User: One glutamate on a helix of this Crp/Fnr family transcriptional regulator sits cupped in a nanobody loop. Here are the two chains, each numbered sequentially, without an antibody numbering scheme.

Target: MAEINMFRNSPDLRTVAAGEVLFREGDTGDVMYAVTEGALHLSVDGRVVDEVGPGQIVGEMALIDQSPRSATATAAVDSTIVPVDRKRFVYLVQEHPTFALLVMELMAARLRRANTGG

Starting nanobody: QVQLVESGGGVVQAGGSLRLSCAASGSGYITLGSAWYRQAPGNVRRLVAAISALGSFTNYEDSVRGRFTISRDNAENTVSLQMNSLKPEDTAIYYCNVRVLDLLRPEEYDSWGQGTQVTVSS

Structure prediction before any mutation:
């Protein structure tokens, strides 16, 4: 039933205190997060490589291709987030295909940063 | 619900510049894209500039290309329109538009600012 999936994956607004680690580089995970207030830092090898603010997402790669977390996500300030697991992600893409365009733009931007050595 | 606060409008002489700003507030949503529209008296509301969710892609009406720049501050969830070399025909009410995905309902909708007047005197 569609309602069962929605209720099982019901998004809750979660808080992450400043300095709290949401996930660490190398962790396994299958949930991405939308940042709805505040800011998270993404770091690799202890170096901050990105700041993610309201309306943006983190952790998409582990959800999409099941790879380990590619960065550590830490709240820079008190923040609110919405978890999106794989079932919720598929539902959002199905019902709101423009959401997929946002995720693809994010992935392209992050890929371009990784390749800027060329 | 997302609320949009526009600022930066006003009266300016031809050749001058203005910067419009639109800040979104609220919880439980993500932004799928943003735009500025304008409406001159007696005319329909028309797209001026659009920007993708993260700012990677922009599009402009031909009459403003090269003069106006749409930009986005992702950390502050703010979209701006830098308007240079203003002409009297740019006089209009400018509206911020944000395409929103409310993750809690969920629901996708357009949110609109109330409009800010830009008047360019000759």
């Amino acid at each position: 039933m569609a309602e069962i999936n929605m209720f099982r994956n019901s998004p809750d607004l979660r808080t992450v205190a400043a300095g709290e680690v949401l996930f660490r580089e190398g962790d396994t995970g299958d949930v991405m997060y939308a940042v709805t207030e505040g800011a998270l830092h993404l770091s690799v090898d202890g170096r901050v490589v990105d700041e993610v603010g309201p309306g943006q997402i983190v952790g998409e790669m582990a959800l999409i291709d099941q790879s380990p977390r590619s960065a550590t996500a830490t709240a820079a300030v008190d923040s609110t987030i919405v978890p999106v697991d794989r079932k919720r992600f598929v539902y959002l893409v199905q019902e709101h295909p423009t959401f997929a365009l946002l995720v693809m733009e994010l992935m392209a931007a992050r890929l371009r940063r990784a390749n800027t050595g060329g | 619900q997302v609320q949009l606060v526009e600022s930066g409008g006003g009266v300016v002489q031809a050749g001058g510049s203005l910067r419009l700003s639109c800040a979104a507030s609220g919880s439980g949503y993500i932004t799928l894209g943003s735009a500025w529209y304008r409406q001159a008296p007696g005319n329909v509301r028309r797209l001026v500039a659009a920007i993708s969710a993260l700012g990677s892609f922009t599009n402009y009406e031909d009459s403003v290309r090269g003069r106006f720049t749409i930009s986005r501050d992702n950390a502050e969830n703010t979209v701006s329109l830098q308007m240079n070399s203003l002409k009297p025909e740019d006089t209009a009410i400018y509206y911020c538009n944000v395409r929103v995905l409310d993750l809690l309902r969920p629901e996708e909708y357009d949110s609109w600012g109330q409009g800010t007047q830009v008047t360019v005197s000759s």

How do they meet?

Model: The structures, and every verdict on stronger, weaker or unchanged binding, come from computation rather than measurement. That glutamate is the target's Glu105, hydrogen-bonded by the backbone and two serines of the binder's CDR2. CDR1 lies against target Phe99 and Leu102, while CDR3 reaches target Val82, Arg88, Tyr91, Leu92 and His96. Each design is built on the running best and compared with it.

User: What does I30L+T31I do in CDR1? Ile30 rests on target Gly55 and Phe99, and Thr31 grazes Gly55 and Leu102.

Model: The pair is predicted to be helpful and becomes the running best. Leu30 adds target Ala34 and Leu102, while Ile31 stays peripheral. Leucine, branching farther from the backbone, may fit this hydrophobic patch better, though the changes come together.

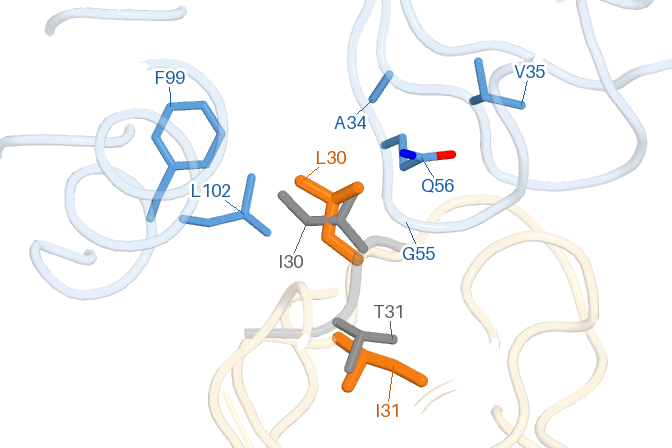
I30L+T31I near target Ala34, Gly55, Phe99 and Leu102, with old side chains gray, new ones orange and target residues blue. Dashes in these pictures mark polar contacts in a single prediction; the text counts only contacts that most of the models share.

User: And S27A+L104V? Ser27 in CDR1 meets target Leu13, Glu37 and Thr80; Leu104 in CDR3 skims Pro11, Leu13, Val82 and Arg88.

Model: This is predicted to be harmless but no gain, so the running best stands. Ala27 keeps only target Glu37, and Val104 settles on Leu13. Small losses and gains may cancel.

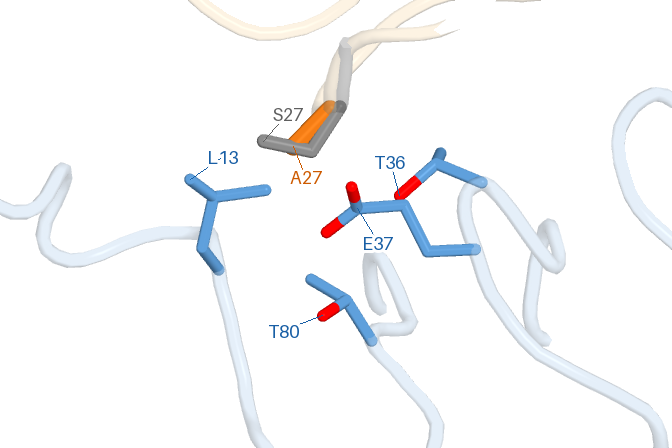
S27A beside target Leu13, Glu37 and Thr80.

User: What about S27L+L103H? Besides that serine, it replaces CDR3's Leu103, which lies on target Val82 and hydrogen-bonds to Arg88 through the backbone.

Model: It is predicted to be very harmful, and no reliable pose emerges. Polar histidine may suit a greasy spot poorly, or leucine may crowd position 27.

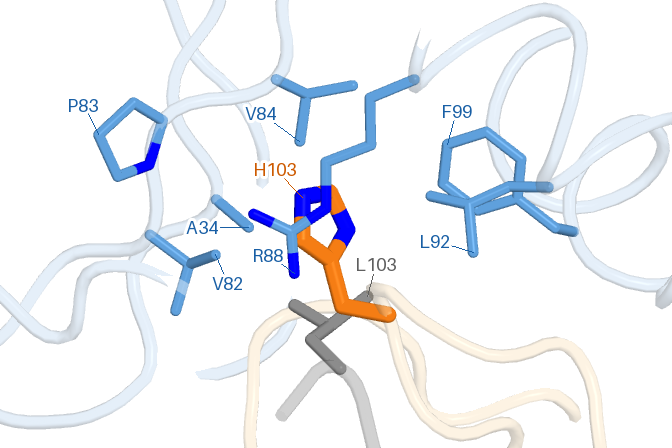
L103H overlaid on the earlier pose, near target Val82, Arg88 and Leu92.

User: In G28S+L101F, Gly28 has a backbone hydrogen bond to target Thr36, and CDR3's Leu101 sits against target His96 and Phe99. How does it fare?

Model: The prediction is very harmful, with no trustworthy placement of the binder. A ring may be too bulky at 101, and serine could restrict the bend at 28.

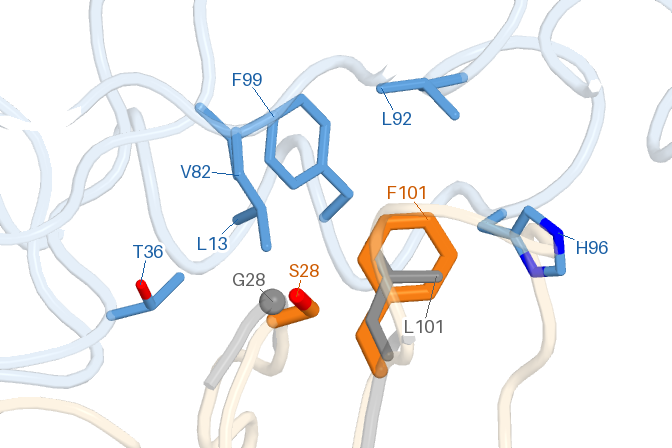
G28S+L101F near target Thr36, His96 and Phe99.

User: L32W+L101Q changes that leucine along with CDR1's Leu32, which covers target Thr98 and Leu102. What follows?

Model: Together they are predicted to be severely harmful, leaving the pose uncertain. Tryptophan may not fit, while glutamine brings a polar amide to a largely hydrophobic surface.

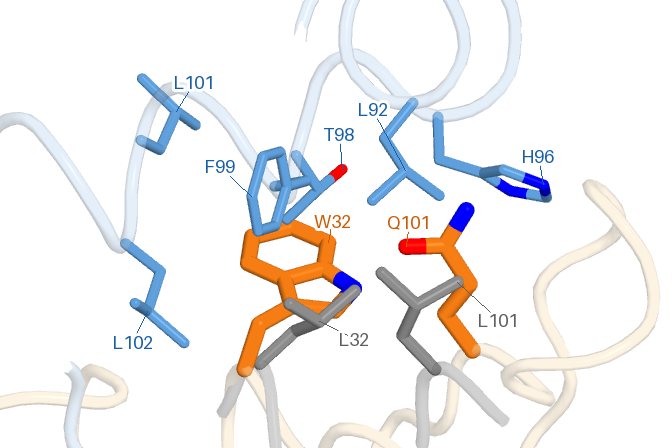
L32W+L101Q on the earlier pose, near target His96, Thr98, Phe99 and Leu102.

User: How about L30W+L104I? Leu30 touches target Ala34, Gly55, Phe99 and Leu102, while Leu104 has only glancing contacts.

Model: This design is predicted to be harmful. Trp30 adds target Gln56, Ile57, Val103 and a hydrogen bond to the Val35 backbone, and Ile104 gains contacts too. But binder Ser52 loses its bond to target Glu105, and binder Leu32 leaves target Leu102. The large ring may shift the neighbouring loops.

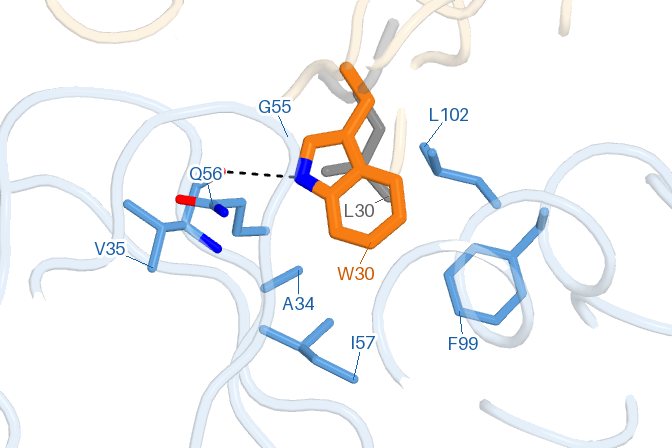
L30W among target Ala34, Val35, Ile57 and Phe99.

User: And Y29T+L54V? Tyr29 brushes target Thr36. Leu54 in CDR2 leans on target Glu105 and Leu106, bonding to the glutamate through its backbone.

Model: These changes are predicted to be helpful, and both join the running best. Each new residue keeps the old contacts. Elsewhere, binder Ser27 trades packing for a hydrogen bond with target Glu37, and binder Leu103 gains target Leu92. Smaller side chains may let the loops settle, but neither change can be credited alone.

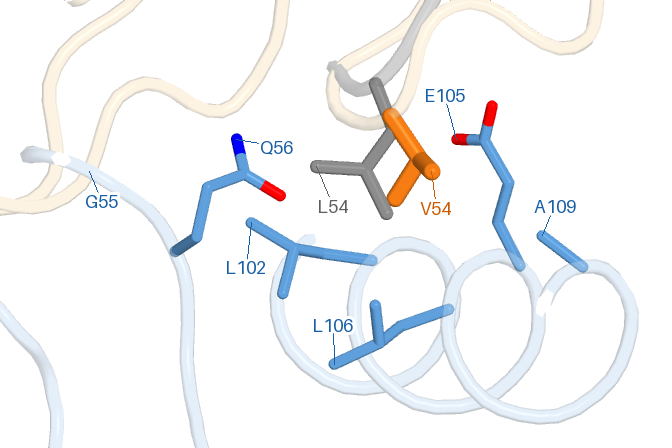
L54V beside target Glu105 and Leu106.

User: G28R+L30I replaces the glycine bonded to target Thr36 and restores isoleucine where leucine has four target partners. What happens?

Model: A harmful effect is predicted. Arg28 lacks the backbone bond, and Ile30 gives up target Ala34 and Leu102. That fits a preference for leucine, although arginine may share the blame.

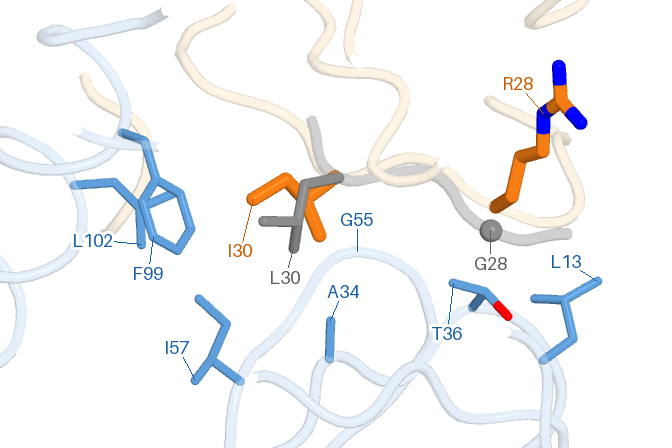
G28R+L30I near target Thr36, Ala34, Phe99 and Leu102.

User: What of G55S+L101Y? The binder's Gly55 bonds through its backbone to target Glu105, and Leu101 meets His96 and Phe99.

Model: It is predicted to be strongly harmful, without a dependable pose. The CDR2 turn may need glycine's flexibility, and tyrosine may overfill position 101.

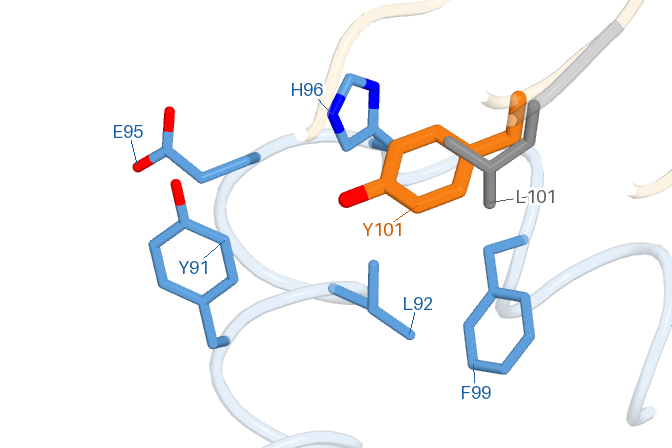
L101Y placed on the earlier pose, near target Leu92, His96 and Phe99.

User: S52A+S56K swaps both CDR2 serines that hydrogen-bond to target Glu105. Does a lysine suit that acid?

Model: Despite the opposite charges, the pair is predicted to be very harmful. Neither new residue holds a steady contact, and binder Val54 loses its backbone bond to the glutamate. Short, well-placed hydroxyls probably serve better than a long, flexible cation.

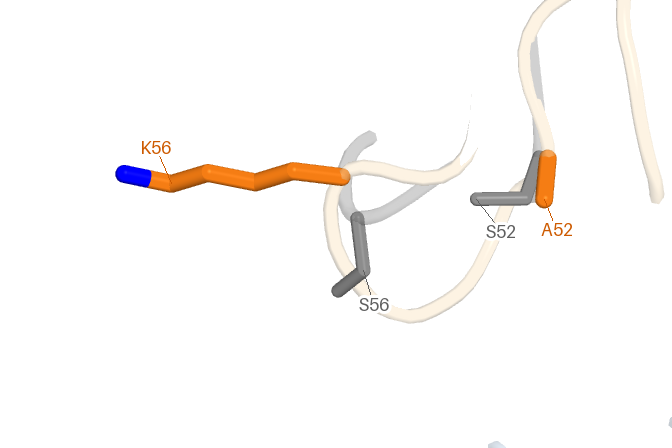
S52A+S56K, with the previous binder superposed on the new pose.

User: And L104Y+R105F in CDR3? Leu104 now rests on target Pro11, and the binder's Arg105 has no lasting partner.

Model: The predicted effect is harmful. Tyr104 spreads over target Arg8 to Pro11, and Phe105 meets Arg8 and Asn9, but binder Gly28 loses its bond to target Thr36. Packing on this mostly polar stretch may not repay that loss.

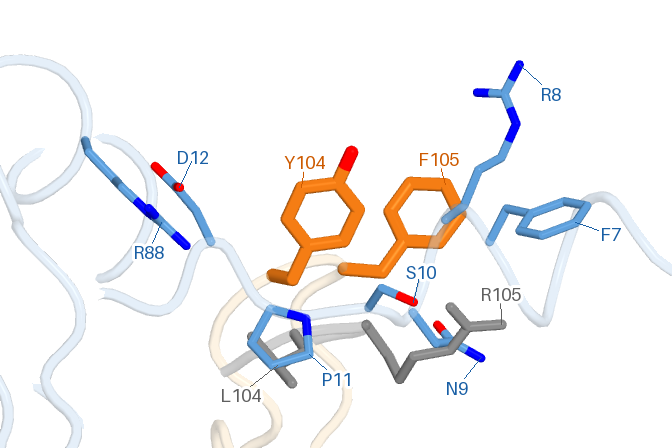
L104Y+R105F beside target Arg8, Asn9, Ser10 and Pro11.

User: G28P+F57I alters that bonded glycine and CDR2's Phe57, which lies against target Glu105. What is the result?

Model: It is predicted to be harmful. Pro28 touches target Leu13 and Thr36 without the hydrogen bond, and Ile57 scarcely reaches Glu105. Proline has no backbone NH to donate, and the smaller isoleucine may leave the glutamate less covered.

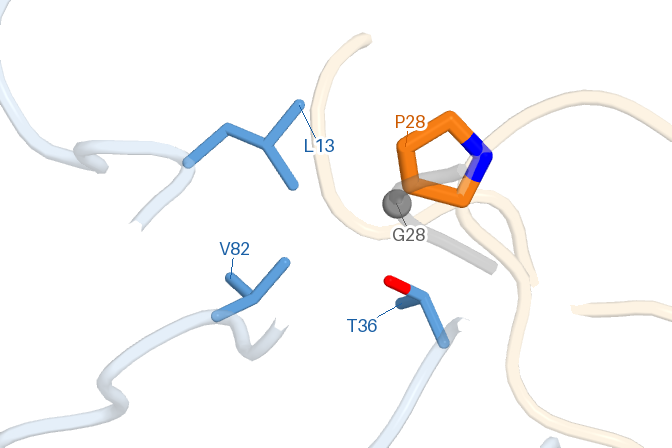
G28P near target Leu13 and Thr36.

User: What about S56D+L104F, starting from Ser56 bonded to target Glu105 and Leu104 on Pro11?

Model: This combination is predicted to be highly harmful. Asp56 forms a salt bridge with target Arg112 but puts negative charge next to Glu105, while Phe104 moves onto target Asp12, Leu13 and Val82. Repulsion and the missing hydroxyl are likely causes.

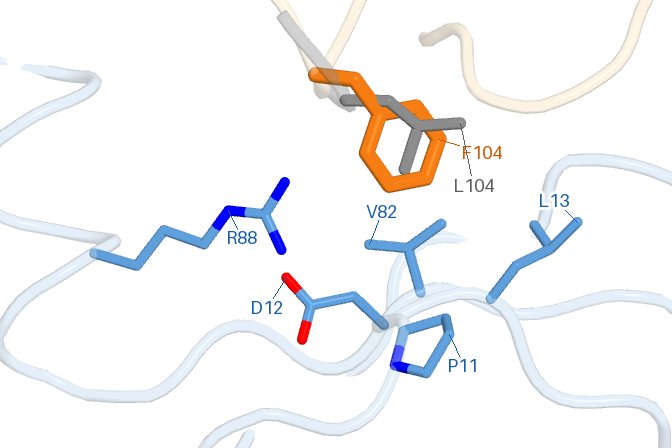
L104F near target Asp12, Leu13 and Val82.

User: And G28L+I31M? Gly28 bonds to target Thr36, and Ile31 only grazes Leu102.

Model: Harmful is the prediction. Leu28 touches the threonine without bonding, Met31 stays marginal, and binder Ser27 loses its bond to target Glu37. As with arginine and proline, a side chain at 28 seems to disturb this edge.

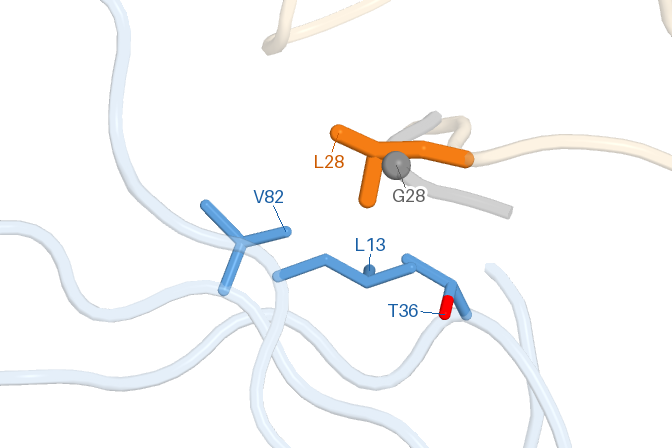
G28L beside target Leu13 and Thr36.

User: How does G55D+L101I do, given binder Gly55's backbone bond to target Glu105 and Leu101's contacts with His96 and Phe99?

Model: It is predicted to be very harmful. Asp55 loses the bond, and Ile101 retains only target His96. An acid probably suits the glutamate's surroundings badly, and isoleucine seems the wrong shape to reach Phe99.

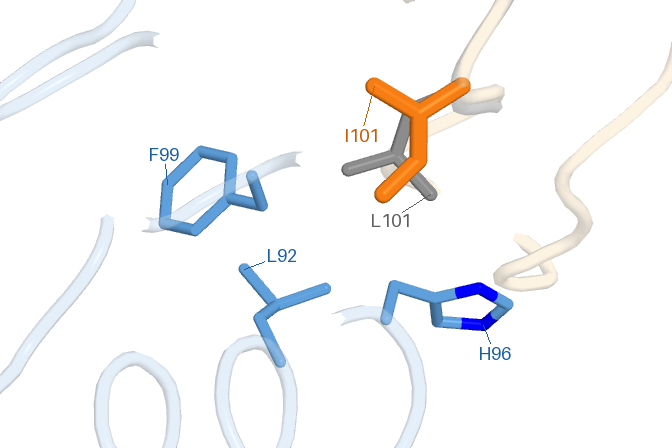
L101I near target Leu92, His96 and Phe99.

User: S56I+L103Q replaces a serine bonded to target Glu105 and the leucine on target Val82 and Leu92. What then?

Model: The changes are predicted to be severely harmful, and no convincing pose remains. Either could be responsible, since one removes a hydrogen-bonding hydroxyl and the other makes a hydrophobic contact polar.

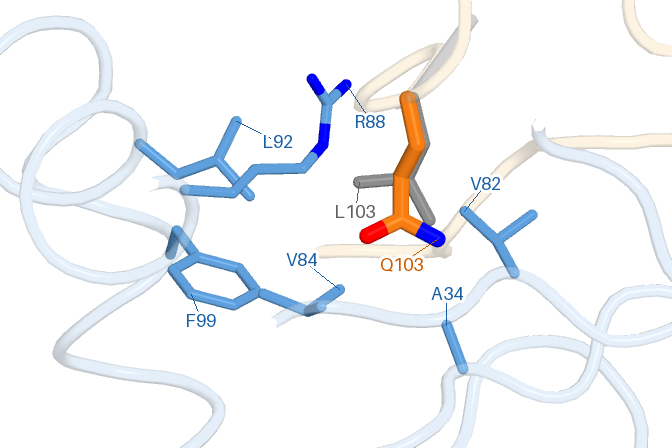
L103Q near target Val82, Arg88 and Leu92.

User: What about T29S+L101Y, with Thr29 just brushing target Thr36 and Leu101 on His96 and Phe99?

Model: This is predicted to be very harmful, with the binder's placement unresolved. Since the change at 29 is mild and peripheral, tyrosine is the likelier cause.

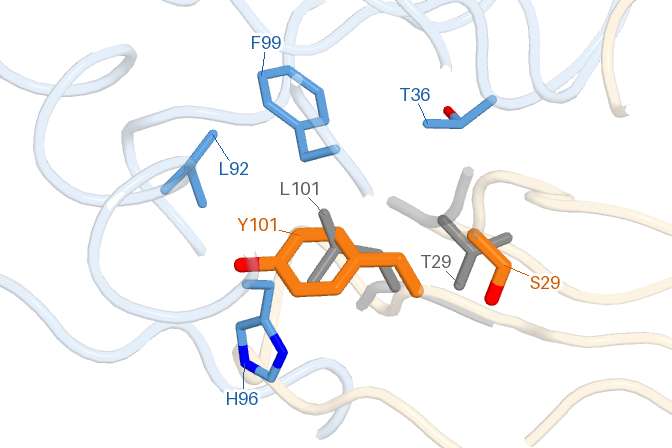
T29S+L101Y near target Thr36, His96 and Phe99.

User: And V54N+P106Q? Val54 contacts target Glu105 and Leu106, while CDR3's Pro106 nestles against target Arg88, Tyr91 and Leu92.

Model: A strongly harmful effect is predicted. Asn54 keeps valine's contacts, while Gln106 keeps only target Tyr91 and adds a backbone bond to His96. Losing proline's packing and rigidity may matter, as may an amide against the target's Leu106.

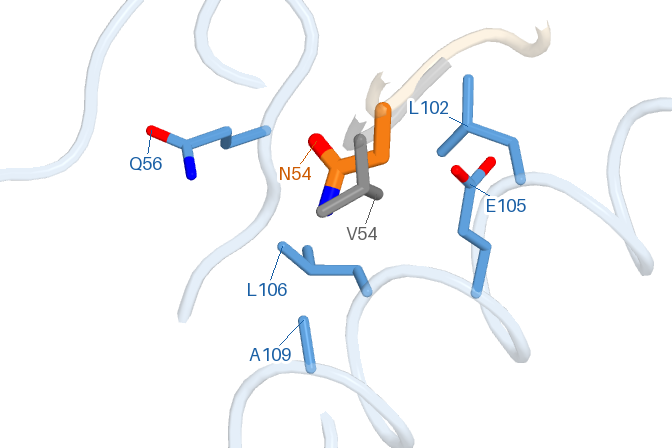
V54N beside target Glu105 and Leu106.

User: What does L32S+L103F do? Leu32 covers target Thr98 and Leu102, and Leu103 covers Val82 and Leu92.

Model: It is predicted to be very harmful and yields no credible pose. Serine probably strips away hydrophobic contact, while phenylalanine may crowd its site.

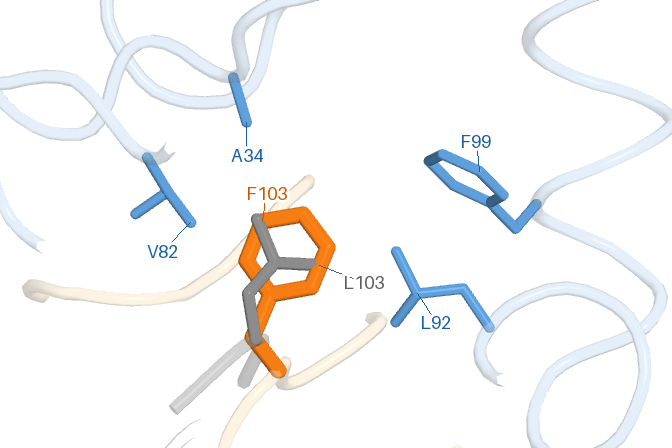
L103F near target Val82, Leu92 and Phe99.

User: Which design is best overall?

Model: The one carrying Y29T+I30L+T31I+L54V. It is predicted to bind far better than the start, with moderate confidence in the modelled interface.

Final nanobody: QVQLVESGGGVVQAGGSLRLSCAASGSGTLILGSAWYRQAPGNVRRLVAAISAVGSFTNYEDSVRGRFTISRDNAENTVSLQMNSLKPEDTAIYYCNVRVLDLLRPEEYDSWGQGTQVTVSS

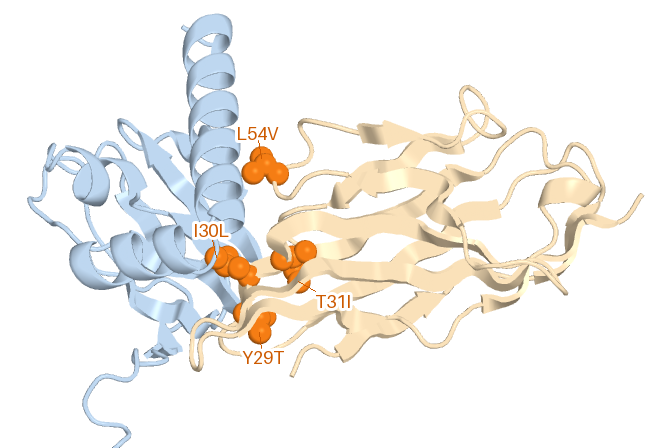
The whole final complex, with the target pale blue, the binder pale orange and the changed side chains as orange spheres.

User: So what does this target want from a binder?

Model: The predictions favor a compact, neutral CDR2 cradle for target Glu105, with hydroxyls from Ser52 and Ser56, backbone bonds from positions 53 to 56, valine at 54, glycine at 55 and Phe57 alongside. They favor leucines at binder positions 30, 32, 101 and 103 over the surface formed by target Ala34, Val82, Leu92, Phe99 and Leu102. Binder Gly28 keeps the bond to target Thr36, Pro106 fits against target Tyr91, and Glu108 bonds to target His96.

They disfavor charges at binder positions 55 and 56, side chains at 28, and aromatic or polar replacements for those leucines. Because the changes come in pairs, each single-position preference is an inference. Extra contacts are not predicted to pay when they cost existing hydrogen bonds.